Substitutions in an antibody Fv modelled against a bacterial YdhG-like protein

The target was a bacterial YdhG-like domain-containing protein, and the sequence used may represent a single domain of it. The site spanned a group of strands, their adjoining loops and a neighbouring helix, and mixed hydrophobic with charged side chains. All structures and effects on binding were computed with a model, and none was measured.

Target sequence: MSTASPTIDEYLAKLPDASRMALRELLETIRATVPGMEERASRGVPFFRYRNRRVVGFGATARHLSFYIMEGEVLRTHAAELHGLDVSSTVIRFSSAKPLSRRLIRTLVLARIAEIDRALERSTSRSMSEKR

Starting Fv: VH: EVQLQQSGAELVKPGASVKLSCTASGFTITSNDVHWVKQRPEQGLEWIGRINPNFGNKKYDPKFQGKATITADTSSNAAYLQLSSLTSEDTAVYFCARSGNGLHYWGQGTLVTVSS VL: DIVLTQSPASLAVSLGQRATISCRASESVFEAFQDILHWYQQKPGQPPKLLIYRADNLESGIPTRFSGSGSRTDFTLTINPVEADDVATYYCQQSFFSPAAFGGGTKLEIK

Structure prediction before any mutation:
């Protein structure tokens, strides 16, 4: 029996209560920050797309919860705002007992959106320069 | 040229402490996490821990809790590994490495020999 | 802690042939569409050198005869064809979860 590609809501439904509640709050914060982004849950990874680029994602493992910025430099360029957090190059790890603040989530999502917009502007400018 | 320059070999007595340095040139130490790795003679690699030099947050292998202390000094562009209460089991080469996608820059290693 | 089991512990391969080295993780190292597992080469008296990052990405400056494959718990480093310069010890490492442990190593020799 094949399963349909899971939605983010279906992903959350399979989690233990504390993890599900924490990630639902994260999900709602992301949705409120940039309404109307394309939502995907591919290969067990919930994530969002904007202008055909990956924005952010999230998930749970047996040991922690995660907020992803899979591409770009936002986690590096916003290092000051990440003080005291468990951060790698693409992931912020947290727990249901210590959720990420809504303000931080909003800041990082908007920063990634701006990154995508700038990258697309640069591509357009280069294309116009090459036509000269 | 991007380099991690490690301090020179140490010959120390049991019970003493030693502080090893790892200085970045060609890049700023705060650009990525710095890791420390132990390798005893003819043995494999053991991860000791890491530090984010921007924020000072650290992670250690539990085996090295209390043995190792990792610090960084942005003004000297360096990271440090202090080893305390040295025993013969601490005789090893100690590497620092800069993370990115994997540990892509390594120092040349510092030999610490603990001998009575 | 995540345990990495490398096999074989040593391997002798003829020049020009294929070498295959396995790394098995006790837990999945998959996160954010990436397997957080890396491969290093170490020659005596030298620091380790990164070959492959995140399972299958070739590090800049590394010959294409090195490749990585696998996902989640089962990973493979392939050297094809093996050259004399490849005599070394090879390590896998996961950086998914602290401690960012290394595998036990695989010594490659030429027959």

Binder residues carry the prefix H: (heavy chain) or L: (light chain), and residues without a prefix belong to the target. Numbering is sequential along each chain and follows no antibody scheme. Each step was made on, and compared with, the best design up to that point, called the baseline.

Step 1 combined G to R at position H:56, in CDR-H2, with F to L at position L:96, in CDR-L3. The glycine had no stable target contact, while the phenylalanine lay against T61 and H64 and formed a backbone hydrogen bond with R93. Predicted binding was greatly improved, and both substitutions entered the baseline. H:R56 rested on H83, and L:L96 kept only the H64 contact. Nearby, H:F55 left A80, reached V87 and gained a backbone hydrogen bond with G84. A closer fit of CDR-H2 may explain the gain, although neither substitution was tested alone.

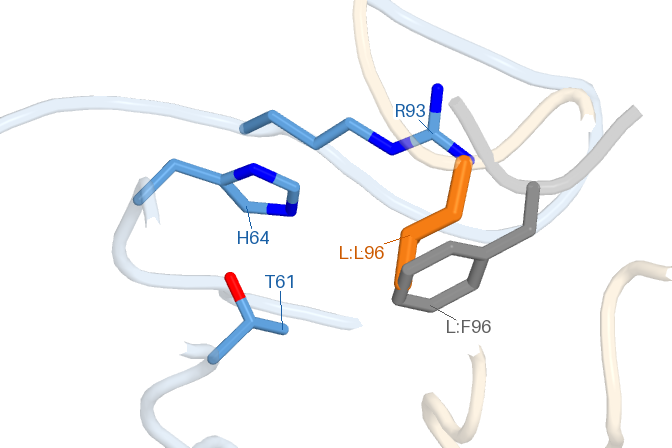
F to L at position L:96 beside T61, H64 and R93, with the old side chain in gray, the new one in orange and target residues in blue. Each close-up shows one of several predicted models, with close polar atoms joined by dashes; the discussion ignores those that don't recur across predictions.

Step 2 introduced R to K at position H:50, L to N at position L:96 and F to W at position L:97. The arginine had formed a salt bridge with D86, the leucine had touched H64, and the phenylalanine had covered T61, R63 and H64. The variant ranked far lower and was discarded. H:K50 made no lasting contact, L:N96 hydrogen-bonded to R93, and L:W97 kept the same partners. Lysine's shorter reach may have cost the salt bridge, but the other substitutions could also have contributed.

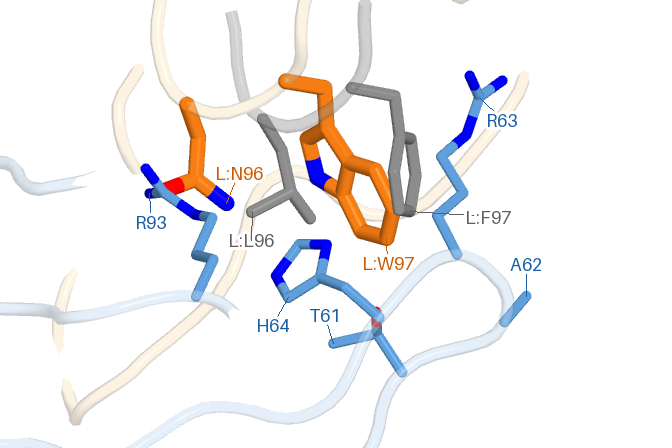
F to W at position L:97 and L to N at position L:96, with target T61, R63, H64 and R93.

Step 3 paired F to Y at position L:33, in CDR-L1, with L to I at position L:96. L:F33 had sat against S42, R43, V45, F47 and M70, and L:L96 against H64. Predicted binding was essentially unchanged, so the baseline stood. The tyrosine kept V45 and F47 and traded its other partners for Y68, while the isoleucine moved to T61. Both positions appeared to tolerate a close chemical relative.

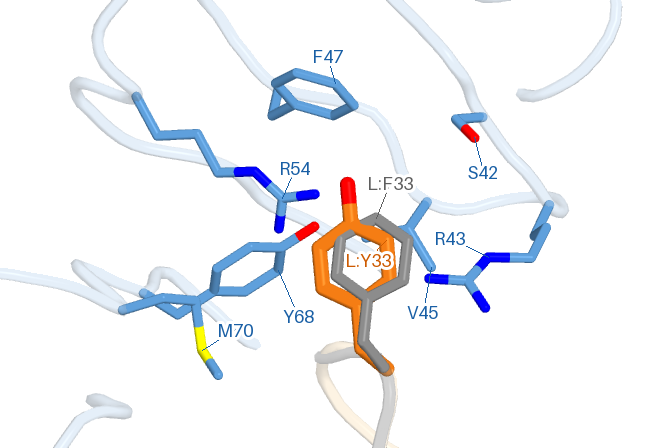
F to Y at position L:33, with target S42, R43, V45, F47, Y68 and M70.

Step 4 made E to S at position L:27, where the CDR-L1 glutamate had a salt bridge with R63, and F to W at position L:97, which had contacted T61, R63 and H64. The pair was predicted to diminish binding sharply and was not kept. The serine had no persistent partner, and both L:W97 and L:L96 lost H64. The missing charge pair was a plausible cause, as was the bulk of tryptophan, which this variant shared with step 2.

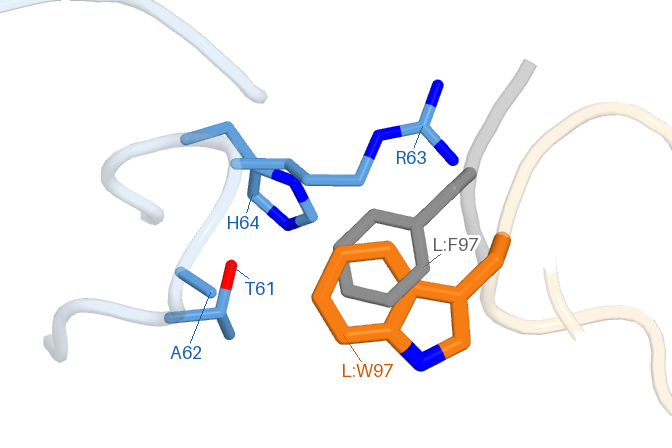
F to W at position L:97, with target T61, A62, R63 and H64.

In step 5, E to W at position L:31 accompanied L to F at position L:96, whose leucine had touched H64. The glutamate had hydrogen-bonded to H64 and S66, lain against S66 and V91, and formed a salt bridge with R93. The variant ranked far lower and was dropped. The model could not place it reliably on the target. Since the starting design had accommodated L:F96, the likelier cause was a large neutral ring replacing a carboxylate in a polar network.

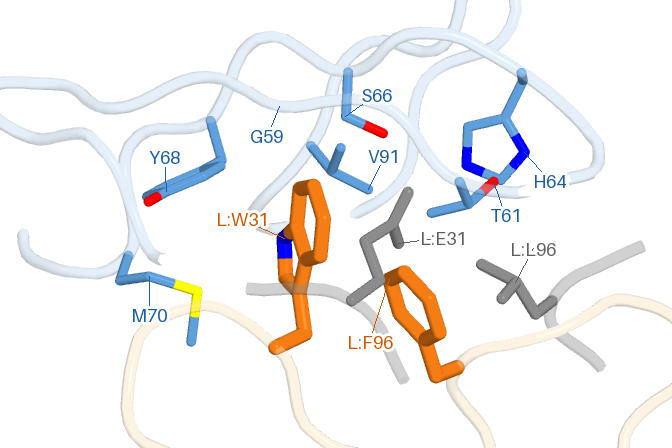
E to W at position L:31 and L to F at position L:96, with target T61, H64, S66, Y68 and V91.

Step 6 tested A to E at position L:32, which had nestled against Y68 and M70, and L to Y at position L:96, next to H64. Predicted binding was greatly reduced, and the baseline was retained. No dependable binding geometry emerged. A charge may suit the largely nonpolar surface of Y68 and M70 poorly, though the tyrosine could not be excluded as a cause.

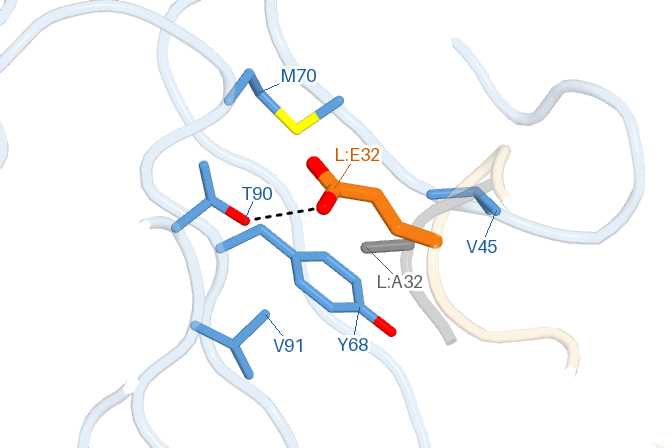
A to E at position L:32, with target V45, Y68, M70 and V91.

Step 7 comprised N to V at position H:57, E to K at position L:27 and F to N at position L:33. H:N57 had touched L85 and hydrogen-bonded to its backbone, L:E27 had paired with R63, and L:F33 had covered the patch around V45 and F47. This variant ranked far lower and was set aside. Its placement was uncertain, so no new contacts could be assigned. Lysine would be expected to repel R63, and asparagine to make a poor partner for a hydrophobic patch.

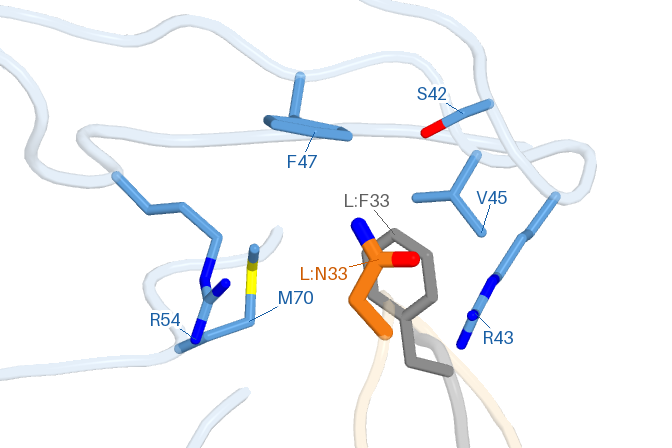
F to N at position L:33, with target S42, R43, V45, F47 and M70.

Step 8 brought together N to T at position H:57, F to G at position L:33 and L to F at position L:96. The original residues had contacted L85, the V45 and F47 patch, and H64, respectively. Predicted binding was reduced, and none was carried forward. H:T57 shifted to G84, and L:G33 only grazed V45. L:F96 spread over T61, R63 and H64, while L:F97 lost T61 and H64. Uncovering the hydrophobic patch probably contributed, and the adjacent rings may have competed for one surface.

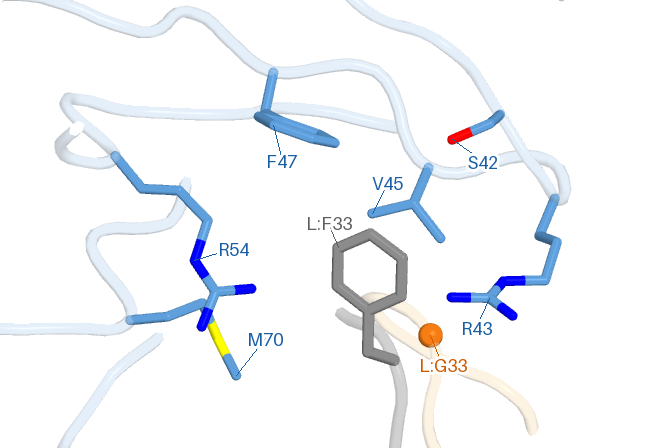
F to G at position L:33, with target S42, R43, V45, F47 and M70.

Step 9 made F to G at position H:55, R to K at position H:56 and F to L at position L:30. H:F55 had lain among L75, A79, L82 and V87, with its backbone bonded to G84, while H:R56 had touched H83 and L:F30 had touched V45. The set was predicted to diminish binding greatly and was rejected. The model found no convincing arrangement of the complex. Removing the ring from its hydrophobic pocket was the most drastic change and the most plausible cause.

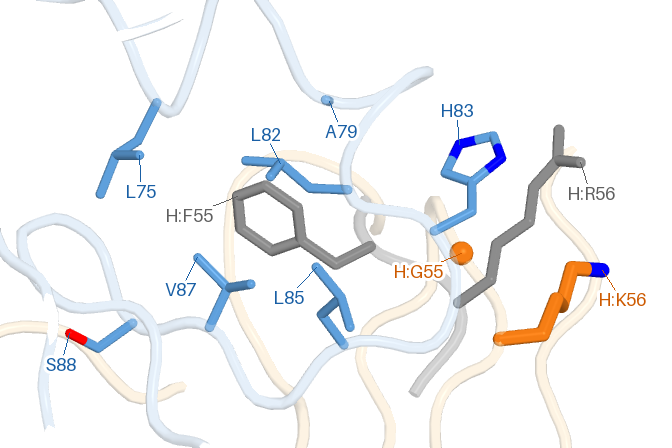
F to G at position H:55 and R to K at position H:56, overlaid on the baseline pose, with target L75, A79, L82, H83 and V87.

Step 10 introduced N to L at position H:54 and N to Y at position H:57. The former asparagine had only brushed R76, A79 and H83, and the latter had touched L85 and hydrogen-bonded to its backbone. The pair was predicted to boost binding and joined the baseline. H:L54 settled on A79, and H:Y57 lay across L85 and D86. The added packing apparently outweighed the loss of that hydrogen bond and of a salt bridge between H:K59 and D86.

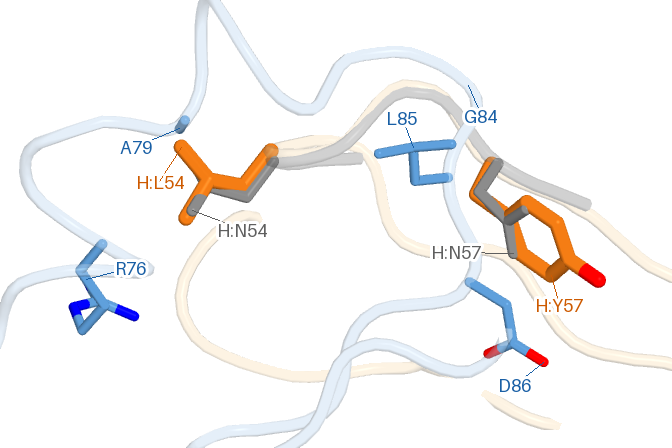
N to Y at position H:57 and N to L at position H:54, with target R76, A79, L85 and D86.

Step 11 paired F to Q at position H:55, in the pocket of L75, A79, L82 and V87, with E to Q at position L:27, which had touched A62 and paired with R63. The variant ranked lower and was not adopted. H:Q55 hydrogen-bonded to the A79 backbone, kept the G84 bond and touched L82 and H83, but lost L75 and V87. L:Q27 merely skimmed A62. New hydrogen bonds, including others to R43 and R63, seemingly did not offset the lost packing and salt bridge.

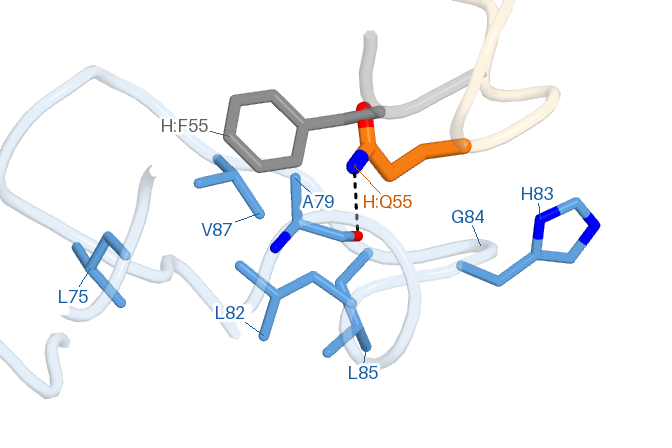
F to Q at position H:55, with target L75, A79, L82, H83, G84 and V87.

Step 12 combined F to Y at position H:55, in the same pocket, with I to L at position L:36 and S to G at position L:98, neither of which had a stable target contact. Predicted binding was improved, and all three passed into the baseline. H:Y55 kept the ring's contacts and added a hydrogen bond to the L75 backbone. L:L36 just reached R93, L:G98 stayed clear of the target, and L:L96 picked up T61. The new hydroxyl offered the simplest explanation, although the light-chain substitutions may have helped indirectly.

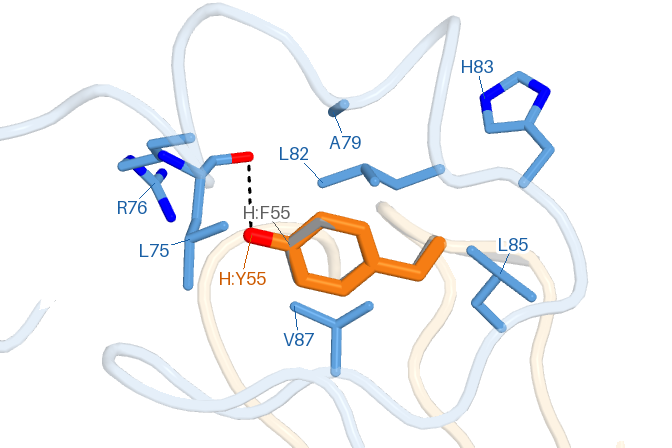
F to Y at position H:55, with target L75, A79, L82 and V87.

Step 13 tested Q to D at position L:34, which had no regular partner, and F to S at position L:97, which had covered T61, R63 and H64. The variant ranked about level with the baseline and did not replace it. L:D34 remained free, and L:S97 touched only R63. New backbone hydrogen bonds, from L:D1 to R63 and from L:S95 to R93, may have compensated for the ring.

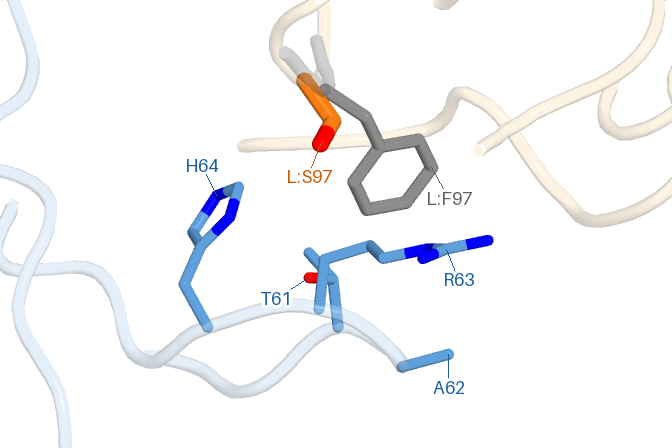
F to S at position L:97, with target T61, A62, R63 and H64.

Step 14 comprised A to Y at position L:32, F to S at position L:97 and P to T at position L:99. The alanine had touched Y68 and M70, the phenylalanine had touched T61, R63 and H64, and the proline had no consistent contact. Predicted binding was about the same, and the baseline remained. L:Y32 kept both partners and hydrogen-bonded to the M70 backbone, L:S97 hydrogen-bonded to H64, and L:T99 stayed free. However, L:F30 lost V45 and L:E31 lost V91, so gains and losses may have cancelled. The tolerance of tyrosine suggested that size alone had not been the problem at L:32 in step 6.

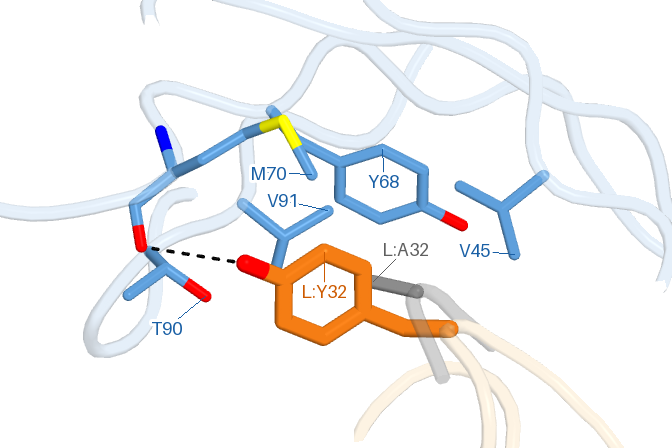
A to Y at position L:32, with target V45, Y68, M70 and V91.

Step 15 made L to D at position H:54, which had rested on A79, and F to L at position L:33, which had spanned S42, R43, V45, F47 and M70. Predicted binding was sharply reduced, and both were discarded. H:D54 gave up A79 and formed a backbone hydrogen bond with H83, H:Y55 no longer lay against L75, and L:L33 kept only S42 and V45. Because even glycine at L:33 had accompanied a milder loss, a charge beside the hydrophobic pocket was probably part of the cause.

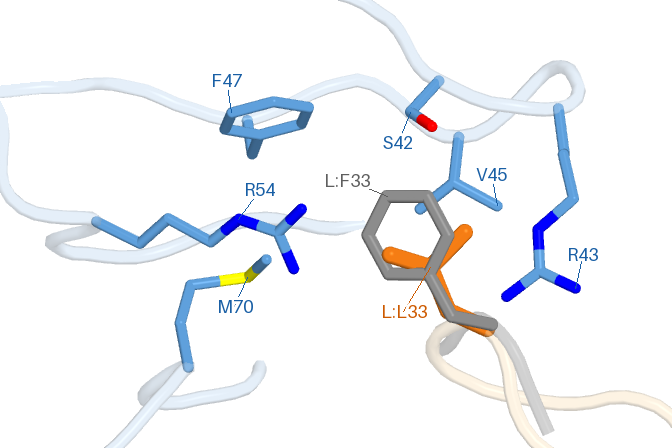
F to L at position L:33, with target S42, R43, V45, F47 and M70.

Step 16 paired S to F at position H:31, in CDR-H1, with L to I at position L:96. The serine had formed a backbone hydrogen bond with R76, and the leucine had touched T61 and H64. Predicted binding was effectively unchanged, and neither was kept. H:F31 found no stable partner and L:I96 retained only T61, suggesting that the lost contacts contributed little.

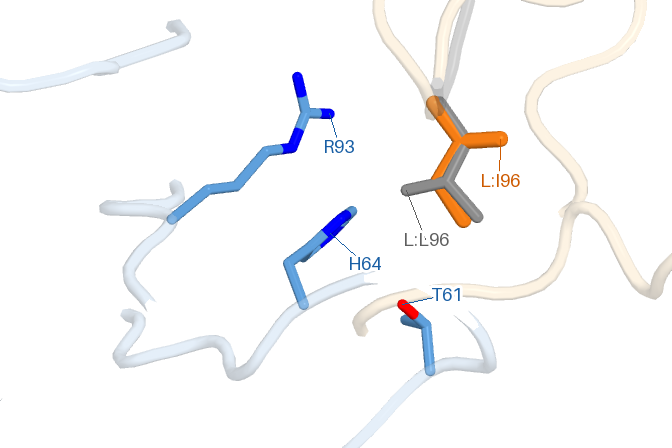
L to I at position L:96, with target T61, H64 and R93.

The best design overall was that of step 12, which ranked far higher than the start and had a confidently modelled interface. It differed from the start at H:L54, H:Y55, H:R56, H:Y57, L:L36, L:L96 and L:G98.

Final Fv: VH: EVQLQQSGAELVKPGASVKLSCTASGFTITSNDVHWVKQRPEQGLEWIGRINPLYRYKKYDPKFQGKATITADTSSNAAYLQLSSLTSEDTAVYFCARSGNGLHYWGQGTLVTVSS VL: DIVLTQSPASLAVSLGQRATISCRASESVFEAFQDLLHWYQQKPGQPPKLLIYRADNLESGIPTRFSGSGSRTDFTLTINPVEADDVATYYCQQSLFGPAAFGGGTKLEIK

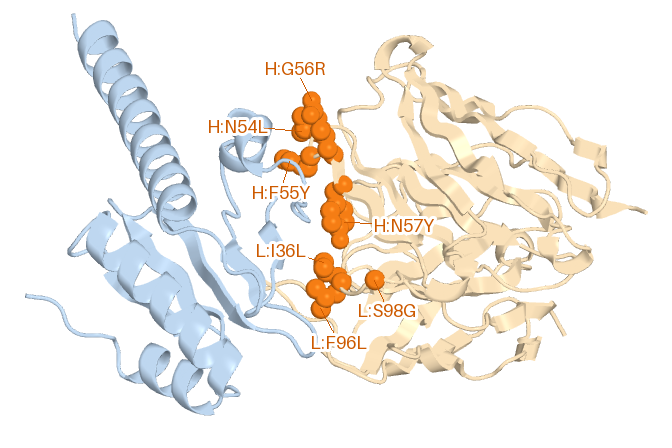
The final complex, with the target in pale blue, the binder in pale orange and side chains that differ from the start as orange spheres.

Although substitutions were only tested in groups, the predictions favored a consistent pattern. On the helix side, they favored an aromatic residue at H:55, preferably tyrosine, among L75, A79, L82 and V87. It was best flanked by leucine at H:54 on A79, arginine at H:56 on H83 and tyrosine at H:57 over L85 and D86, with H:R50 paired to D86. In the light chain, they favored glutamate at L:27 for R63 and at L:31 for H64, S66 and R93, together with an aromatic ring at L:33 over V45 and F47. Leucine or isoleucine suited L:96, and phenylalanine or serine suited L:97. The predictions argued against removing those charge pairs, losing the rings at H:55 or L:33, placing acidic residues at H:54 or L:32, and enlarging L:97 to tryptophan.